Substitutions in a minibinder designed against a GIY-YIG domain-containing protein

The target was a GIY-YIG domain-containing protein from Gammaproteobacteria.

Target sequence: MTTALYKFREGIPVFEQAINQLFEARPFVLGEADPPTNIGVYALFYDGALKYIGEAKGRKGLRDRLLSKHLSGDDNHTMQRVFMSKYPDRTDRRNFIKKNVSAKWLVMECPDTVSAVERLLIWALKPEWNNT

Starting binder sequence: NIDEEDKKALKAALEPILDVIDTSDEDEFIAWAKQNPDLYEFYKAFMRIVDASGADGLAALFAAKKKKQ

Predicted complex (target, then binder):
């Protein structure tokens, strides 16, 4: 019989293996991404680096988070702040983001797994845009 | 190339977790994890998964491709 801490220890490599699949996924610029409606975790890349870790738990899942025309919520707010001074016009800024920010995602089936992966990645990698 | 940097960074971040697990009881681990809010949230989410599904459930959550039968 293993303790809860033993179970946690045994789970770490399982999470690492799953997260490595996220890193190995093909990136798509946001303007060309066709993500599924599944729930999951996504990563945003800009200028050759991982900048943001996010989650999608809603009914429209990853597709809504990555392709929402409003670009609302934390992702949209964060990217607007990052690019506001260079692209003060909202249409130009949205077009720039769609052409220059890339996404990778990992489909999941359980919201608690989505939360676990998101939090581990934010803690482990401390992405610049998650702290903005 | 960039993939390898991210994988290496993840692996390096996971080593301290494993070290603390191996040198701590549960109370000591929780006290350490609480110093890092994102890490503590990860632990809590993990424990909800285990409590709902047991150890076998954890493996199945990441083996989703096999359950399409």
């Amino acid at each position: 019989m293993t303790t809860a801490l033993y179970k946690f220890r045994e789970g770490i490599p399982v999470f690492e293996q799953a997260i490595n699949q996220l890193f190995e996924a093909r990136p798509f610029v946001l303007g060309e991404a066709d993500p599924p409606t599944n729930i999951g975790v996504y990563a945003l890349f800009y200028d050759g680096a991982l900048k943001y870790i996010g989650e999608a738990k809603g009914r429209k899942g990853l597709r809504d988070r990555l392709l929402s025309k409003h670009l609302s919520g934390d992702d949209n707010h964060t990217m607007q702040r990052v690019f506001m001074s260079k692209y003060p016009d909202r249409t130009d800024r949205r077009n720039f983001i769609k052409k220059n920010v890339s996404a990778k995602w990992l489909v999941m089936e359980c919201p608690d797994t989505v939360s676990a992966v998101e939090r581990l990645l934010i803690w482990a990698l401390k992405p610049e845009w998650n702290n903005t | 190339n960039i993939d390898e940097e991210d994988k290496k960074a993840l692996k390096a971040a996971l080593e301290p977790i494993l070290d603390v697990i191996d040198t701590s009881d549960e109370d000591e681990f929780i006290a350490w994890a609480k110093q890092n809010p994102d890490l503590y949230e990860f632990y809590k989410a993990f424990m909800r998964i285990v409590d709902a599904s047991g150890a076998d459930g954890l493996a199945a959550l990441f083996a989703a491709k096999k359950k399409k039968q």

All structures and changes in binding described here came from computation, not from experiment.

The first mutant changed the starting binder by K to Y at position 7 and D to E at position 22. In helix 1, K7 lay against target N20 and F23 and formed a salt bridge with E24, while D22 paired with target R9. The mutant ranked worse. E22 kept its salt bridge, but Y7 no longer reached E24, and binder L10 lost target E16. A bulky ring may fit this partly polar patch poorly. The starting design remained the template, the best design so far, on which each new mutant was built.

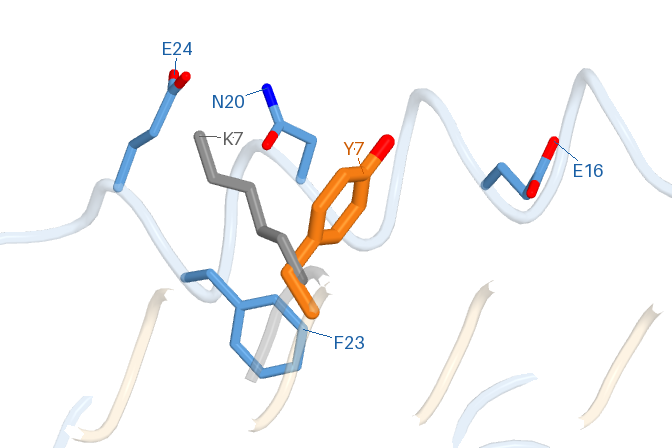
K to Y at position 7 near target E16, N20, F23 and E24, with the old side chain gray, the new one orange and target residues blue. Dashes in these pictures mark polar contacts in a single prediction; the discussion ignores those that don't recur across predictions.

Next came D to P at position 6 and L to Y at position 39. D6, in helix 1, touched target F23 and L50, and L39, in helix 3, rested on target W123. This design ranked far worse. P6 retained only F23, Y39 found no stable contact, and binder D38 lost its salt bridge to target R119. Proline lacks the amide hydrogen used in helical hydrogen bonds and may have distorted helix 1, although crowding by the tyrosine could also have contributed.

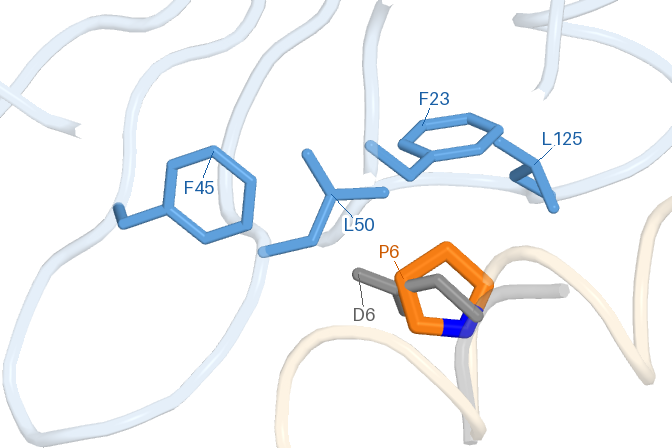
D to P at position 6, with target F23, F45, L50 and L125.

D to L at position 3 was combined with F to L at position 46. D3 formed a salt bridge with target K104, and F46, in helix 3, contacted target K7, F8, G11 and F15. The ranking was essentially unchanged. L3 lay against F23 and E24 instead, and L46 kept all but K7, suggesting that neither the salt bridge nor the ring was essential.

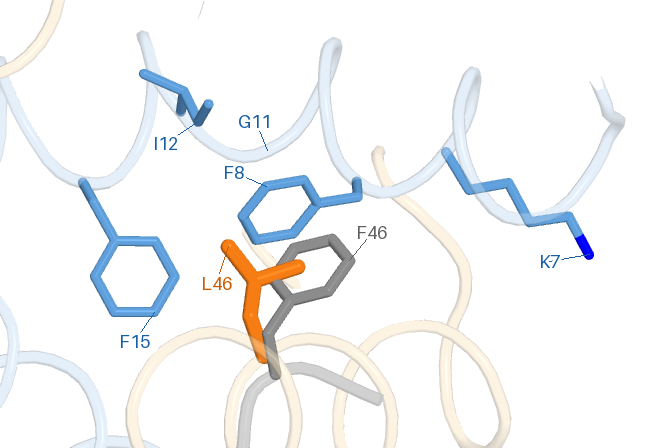
F to L at position 46, with target K7, F8, G11, I12 and F15.

Another mutant carried L to V at position 18 and F to Y at position 62. L18 touched target I12, while F62, in helix 4, covered target V14, F15, A18, T113 and V117. It ranked about level with the template. V18 only grazed R9 and I12, and Y62 kept just V14. Binder L61 gained contacts with V14 and F15, which may have compensated.

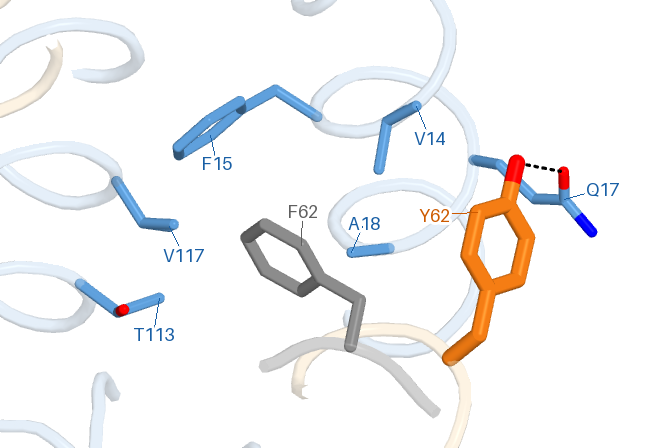
F to Y at position 62, with target V14, F15, Q17, A18, T113 and V117.

E to A at position 41 was tested with K to M at position 67. E41, in helix 3, leaned on target R119, whereas K67, in the terminal loop, had no lasting contact. Predicted binding stayed about the same. A41 still met R119, and M67 reached target A25, W105 and L106, but contacts from a probably mobile tail may be worth little.

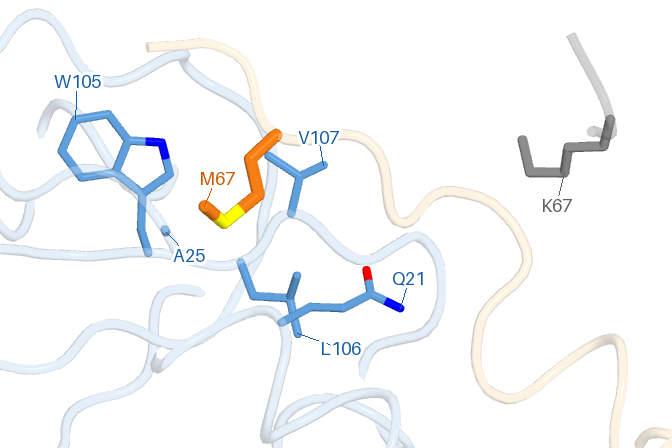
K to M at position 67, with the old binder laid onto the new pose and target Q21, A25, W105, L106 and V107 drawn.

The substitutions E to Y at position 41 and F to W at position 42 were adjacent in helix 3. E41 contacted target R119, and F42 sat among target F8, I12, F15, A116, R119 and L120. Together they were expected to hurt binding. Y41 added S115, but W42 lost F15 and R119, and binder D38 and A45 lost target I122 and S115, respectively. The larger rings may have pushed the helix from its seat.

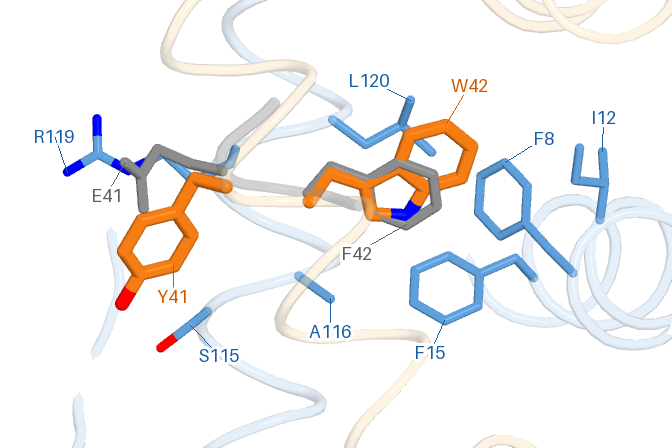
F to W at position 42 and E to Y at position 41, with target F8, I12, F15, S115, A116, R119 and L120.

A to L at position 13 accompanied F to I at position 62. A13, in helix 1, faced target W123 and A124, and F62 filled the hydrophobic patch around target F15. The result ranked below the template. L13 kept the same partners, but I62 held only V14, and binder L10 lost target E16 and F23. Isoleucine probably covered the patch less well than a flat ring, though leucine may also have displaced helix 1.

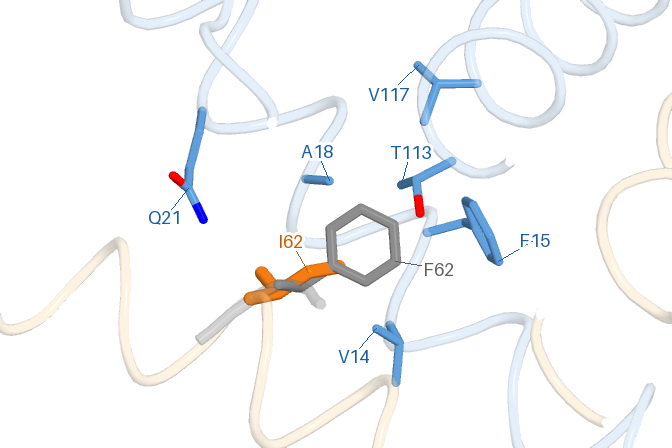
F to I at position 62, with target V14, F15, A18, Q21, T113 and V117.

The next pair was I to V at position 17 and A to V at position 55. I17, in helix 1, bridged target F8 and W123, while A55, in helix 4, made no consistent contact. This mutant ranked better and became the template. V17 retained only W123, and V55 reached target K7. The added nonpolar contact or relief of crowding at position 17 may have helped, but the two effects could not be separated.

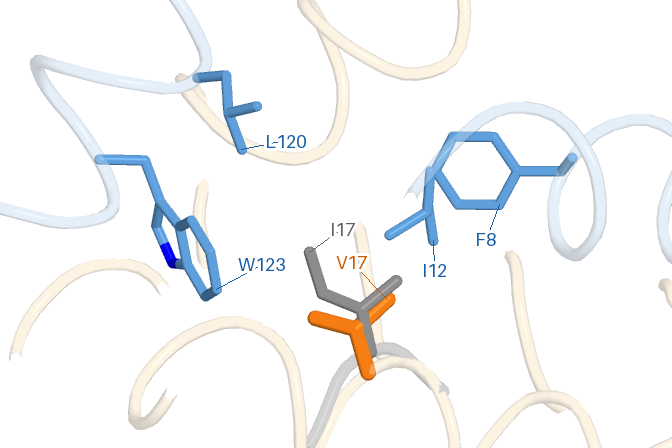
I to V at position 17, with target F8, I12, L120 and W123.

In helix 3 of the new template, Y to R at position 43 was paired with R to A at position 48. Y43 lay on target F8, and R48 formed a salt bridge with target D112. The combination ranked worse. R43 still touched F8, but A48 scarcely reached D112. Losing the charge pair was a likely cost, as was placing a charge beside the hydrophobic F8.

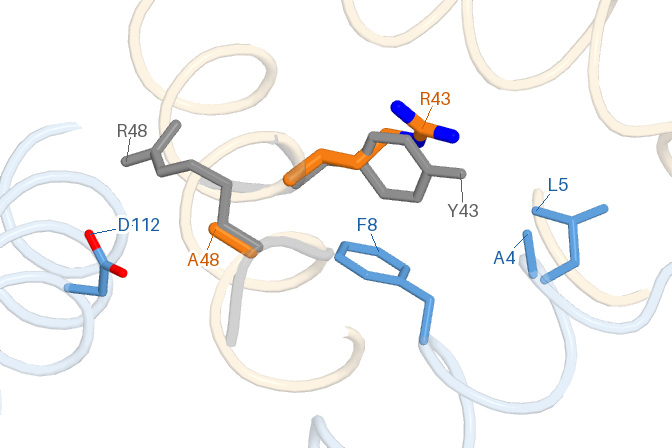
Y to R at position 43 and R to A at position 48, with target A4, L5, F8 and D112.

L to R at position 18 was introduced with D to N at position 25. L18 rested on target I12, and D25, in a loop, only brushed target L5. The ranking hardly moved. R18 traded the hydrophobic contact for a salt bridge with target E16, apparently an even exchange, and N25 remained peripheral.

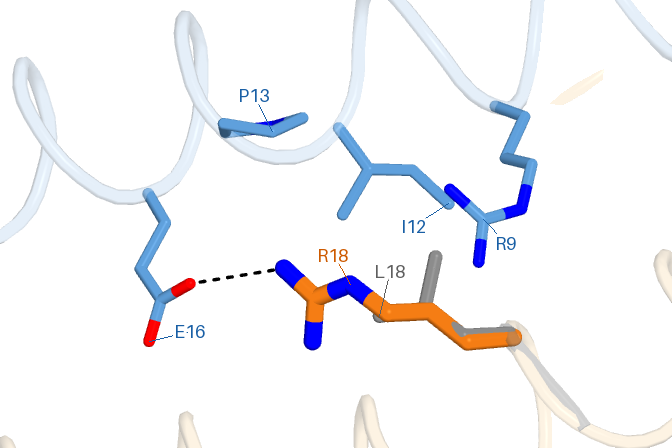
L to R at position 18, with target R9, I12, P13 and E16.

A further mutant had E to W at position 26 and F to Y at position 42. E26, in helix 2, hydrogen-bonded to target T2, and F42 contacted target F8, F15, A116, R119 and L120. It ranked much like the template. W26 spread over T2, A4 and L5, perhaps offsetting the lost hydrogen bond. Y42 preserved every partner of F42, so the site seemed to have room for a hydroxyl.

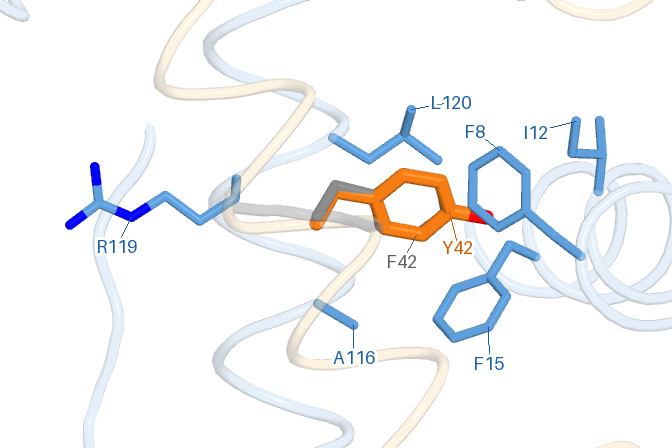
F to Y at position 42, with target F8, I12, F15, A116, R119 and L120.

Near the chain ends, I to Q at position 2 was joined by K to F at position 66. I2 touched target F45 and G48, and K66 had no persistent partner. The pair was expected neither to help nor to hurt. Q2 skimmed G48, A49 and L50, while F66 met target A18, Q21 and L106. Either the loss and gain cancelled, or the ends mattered little.

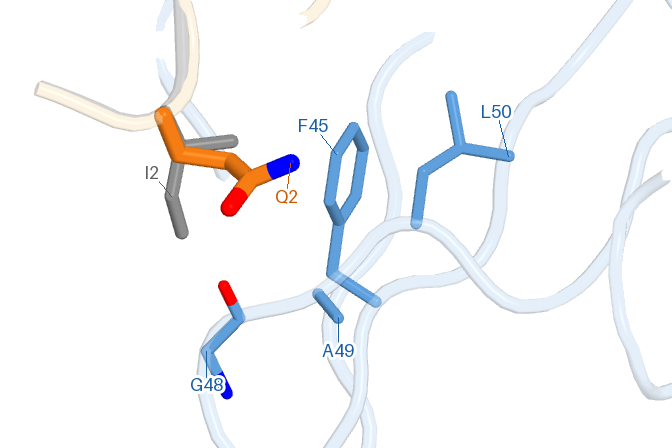
I to Q at position 2, with target F45, G48, A49 and L50.

I to L at position 49 was tried with F to G at position 62. I49, in helix 3, lay against target D112 and T113, and F62 spanned target V14, F15, A18, T113 and V117. These substitutions were expected to hurt. L49 exchanged T113 for F15, G62 made only marginal contact with V14, and binder L58 lost F15. Glycine probably left the patch poorly covered and may have loosened helix 4.

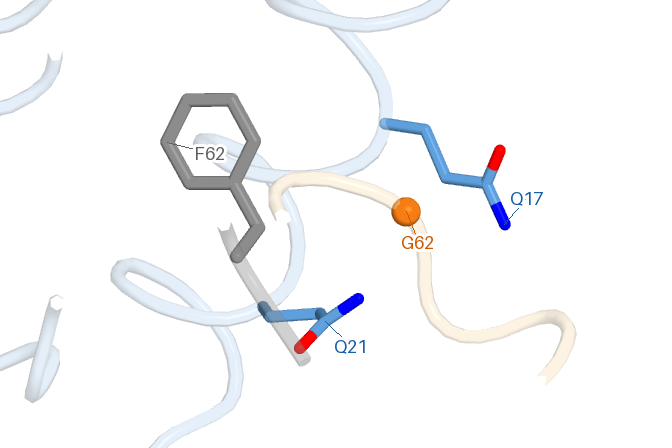
F to G at position 62, with the old binder laid onto the new pose and target Q17 and Q21 drawn.

Two charge-conserving substitutions followed, D to E at position 6 and K to R at position 7. D6 touched target F23 and L50, and K7 contacted target N20, F23 and E24. The mutant ranked about the same. E6 added L125, while R7 lost the salt bridge to E24. That loss alone therefore seemed insufficient to explain the earlier result with Y7.

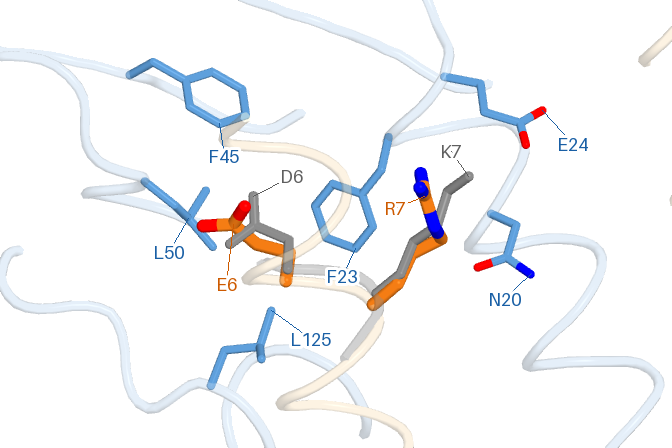
D to E at position 6 and K to R at position 7, with target N20, F23, E24, F45, L50 and L125.

F to S at position 46 was combined with L to K at position 61. F46 contacted target K7, F8, G11 and F15, while L61, in helix 4, just reached target T113. The pair was expected to help binding, and this mutant became the template. S46 kept F8 and F15, and K61 lay along C110 and T113. Binder L10 and L18 gained target L120 and R9, respectively, and binder K11 formed a salt bridge with target E16. The smaller serine may have let the helices settle, or lysine may have suited the polar edge; neither was tested alone.

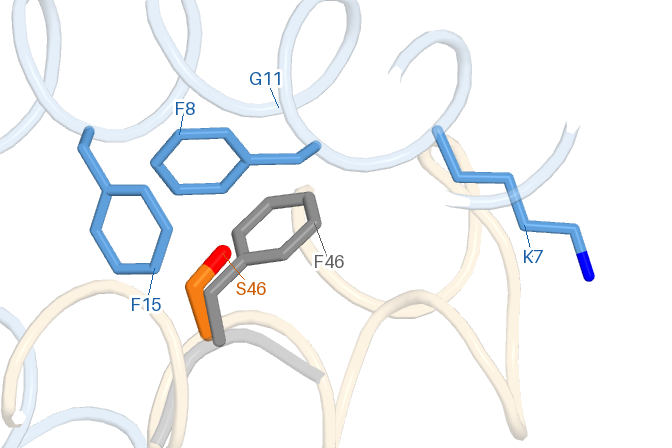
F to S at position 46, with target K7, F8, G11 and F15.

This template then received L to F at position 18 and E to H at position 41. L18 touched target R9 and I12, and E41 touched target R119. No clear change in rank resulted. Both new side chains kept the same partners, consistent with the tolerance already seen at these positions.

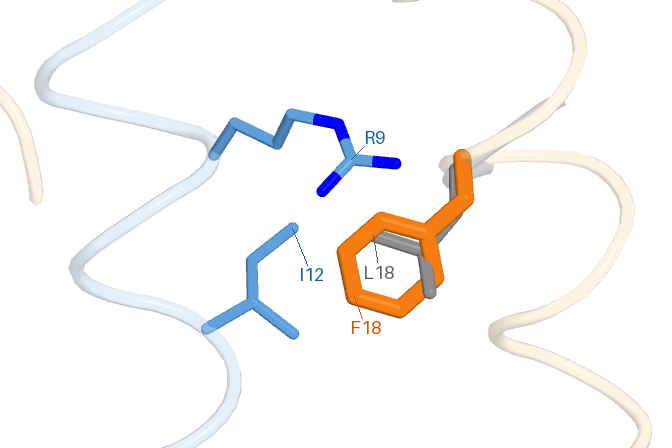
L to F at position 18, with target R9 and I12.

S to N at position 24 was paired with F to H at position 62. S24, in a loop, lightly touched target L5, and F62 contacted target V14, F15, A18, M108, T113 and V117. The design ranked worse. N24 stayed marginal, whereas H62 touched only Q17 and A18. The more polar ring probably suited the hydrophobic patch poorly.

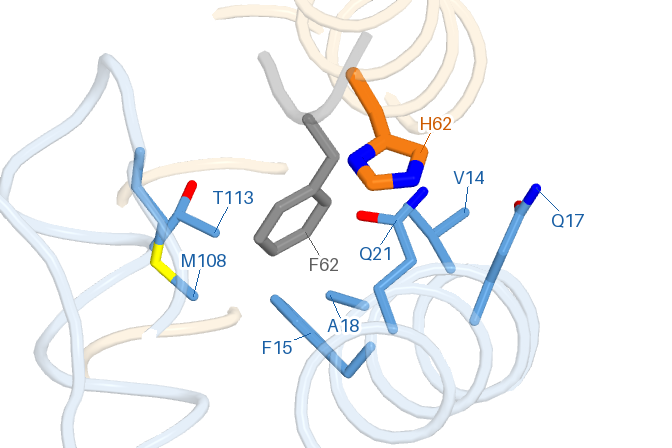
F to H at position 62, with target V14, F15, Q17, A18, Q21, M108 and T113.

D to Y at position 3 was made together with D to Q at position 22. D3 and D22 formed salt bridges with target K104 and R9, respectively. The mutant ranked on a par with the template. Y3 only grazed F23 and K104, and Q22 hydrogen-bonded to R9, suggesting that neither charge was required.

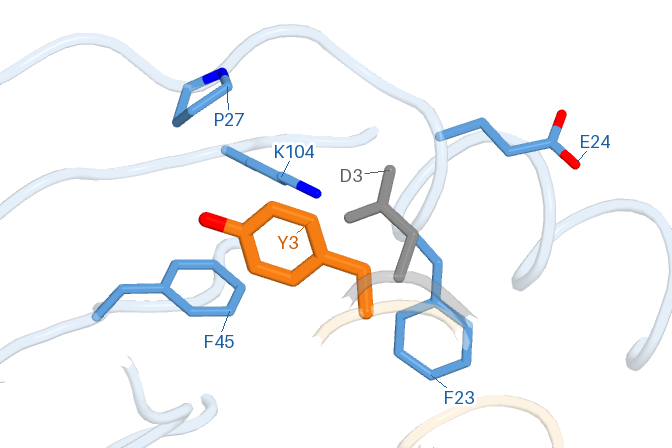
D to Y at position 3, with target F23, E24, P27, F45 and K104.

The best design overall carried I to V at position 17, F to S at position 46, A to V at position 55 and L to K at position 61. It ranked better than the starting binder, and its interface was predicted with confidence.

Final binder sequence: NIDEEDKKALKAALEPVLDVIDTSDEDEFIAWAKQNPDLYEFYKASMRIVDASGVDGLAAKFAAKKKKQ

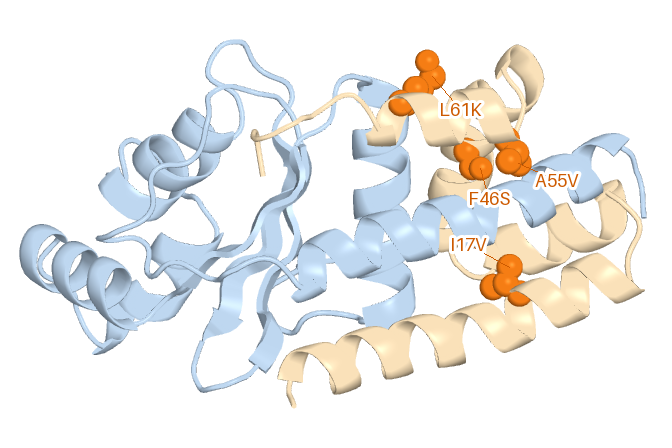
The whole final complex, with the target pale blue, the binder pale orange and side chains that differ from the start as orange spheres.

Although substitutions were always tested in pairs, the predictions favored hydrophobic coverage of the target helices bearing F8, F15, L120 and W123. Binder position 42 suited phenylalanine or tyrosine, and phenylalanine at 62 best covered the patch around target V14, F15 and V117. The favored design also kept L10 against target F23, A13 and L39 against W123, and Y43 against F8, with salt bridges from binder D38 and R48 to target R119 and D112. Smaller side chains at 17 and 46 were favored in combination with V55 and K61, while positions 3, 18 and 22 and the chain ends were permissive. The predictions argued against the mutants with proline at 6 and tyrosine at 39, tyrosine at 7, large rings at both 41 and 42, replacement of Y43 and R48, or isoleucine, glycine or histidine at 62.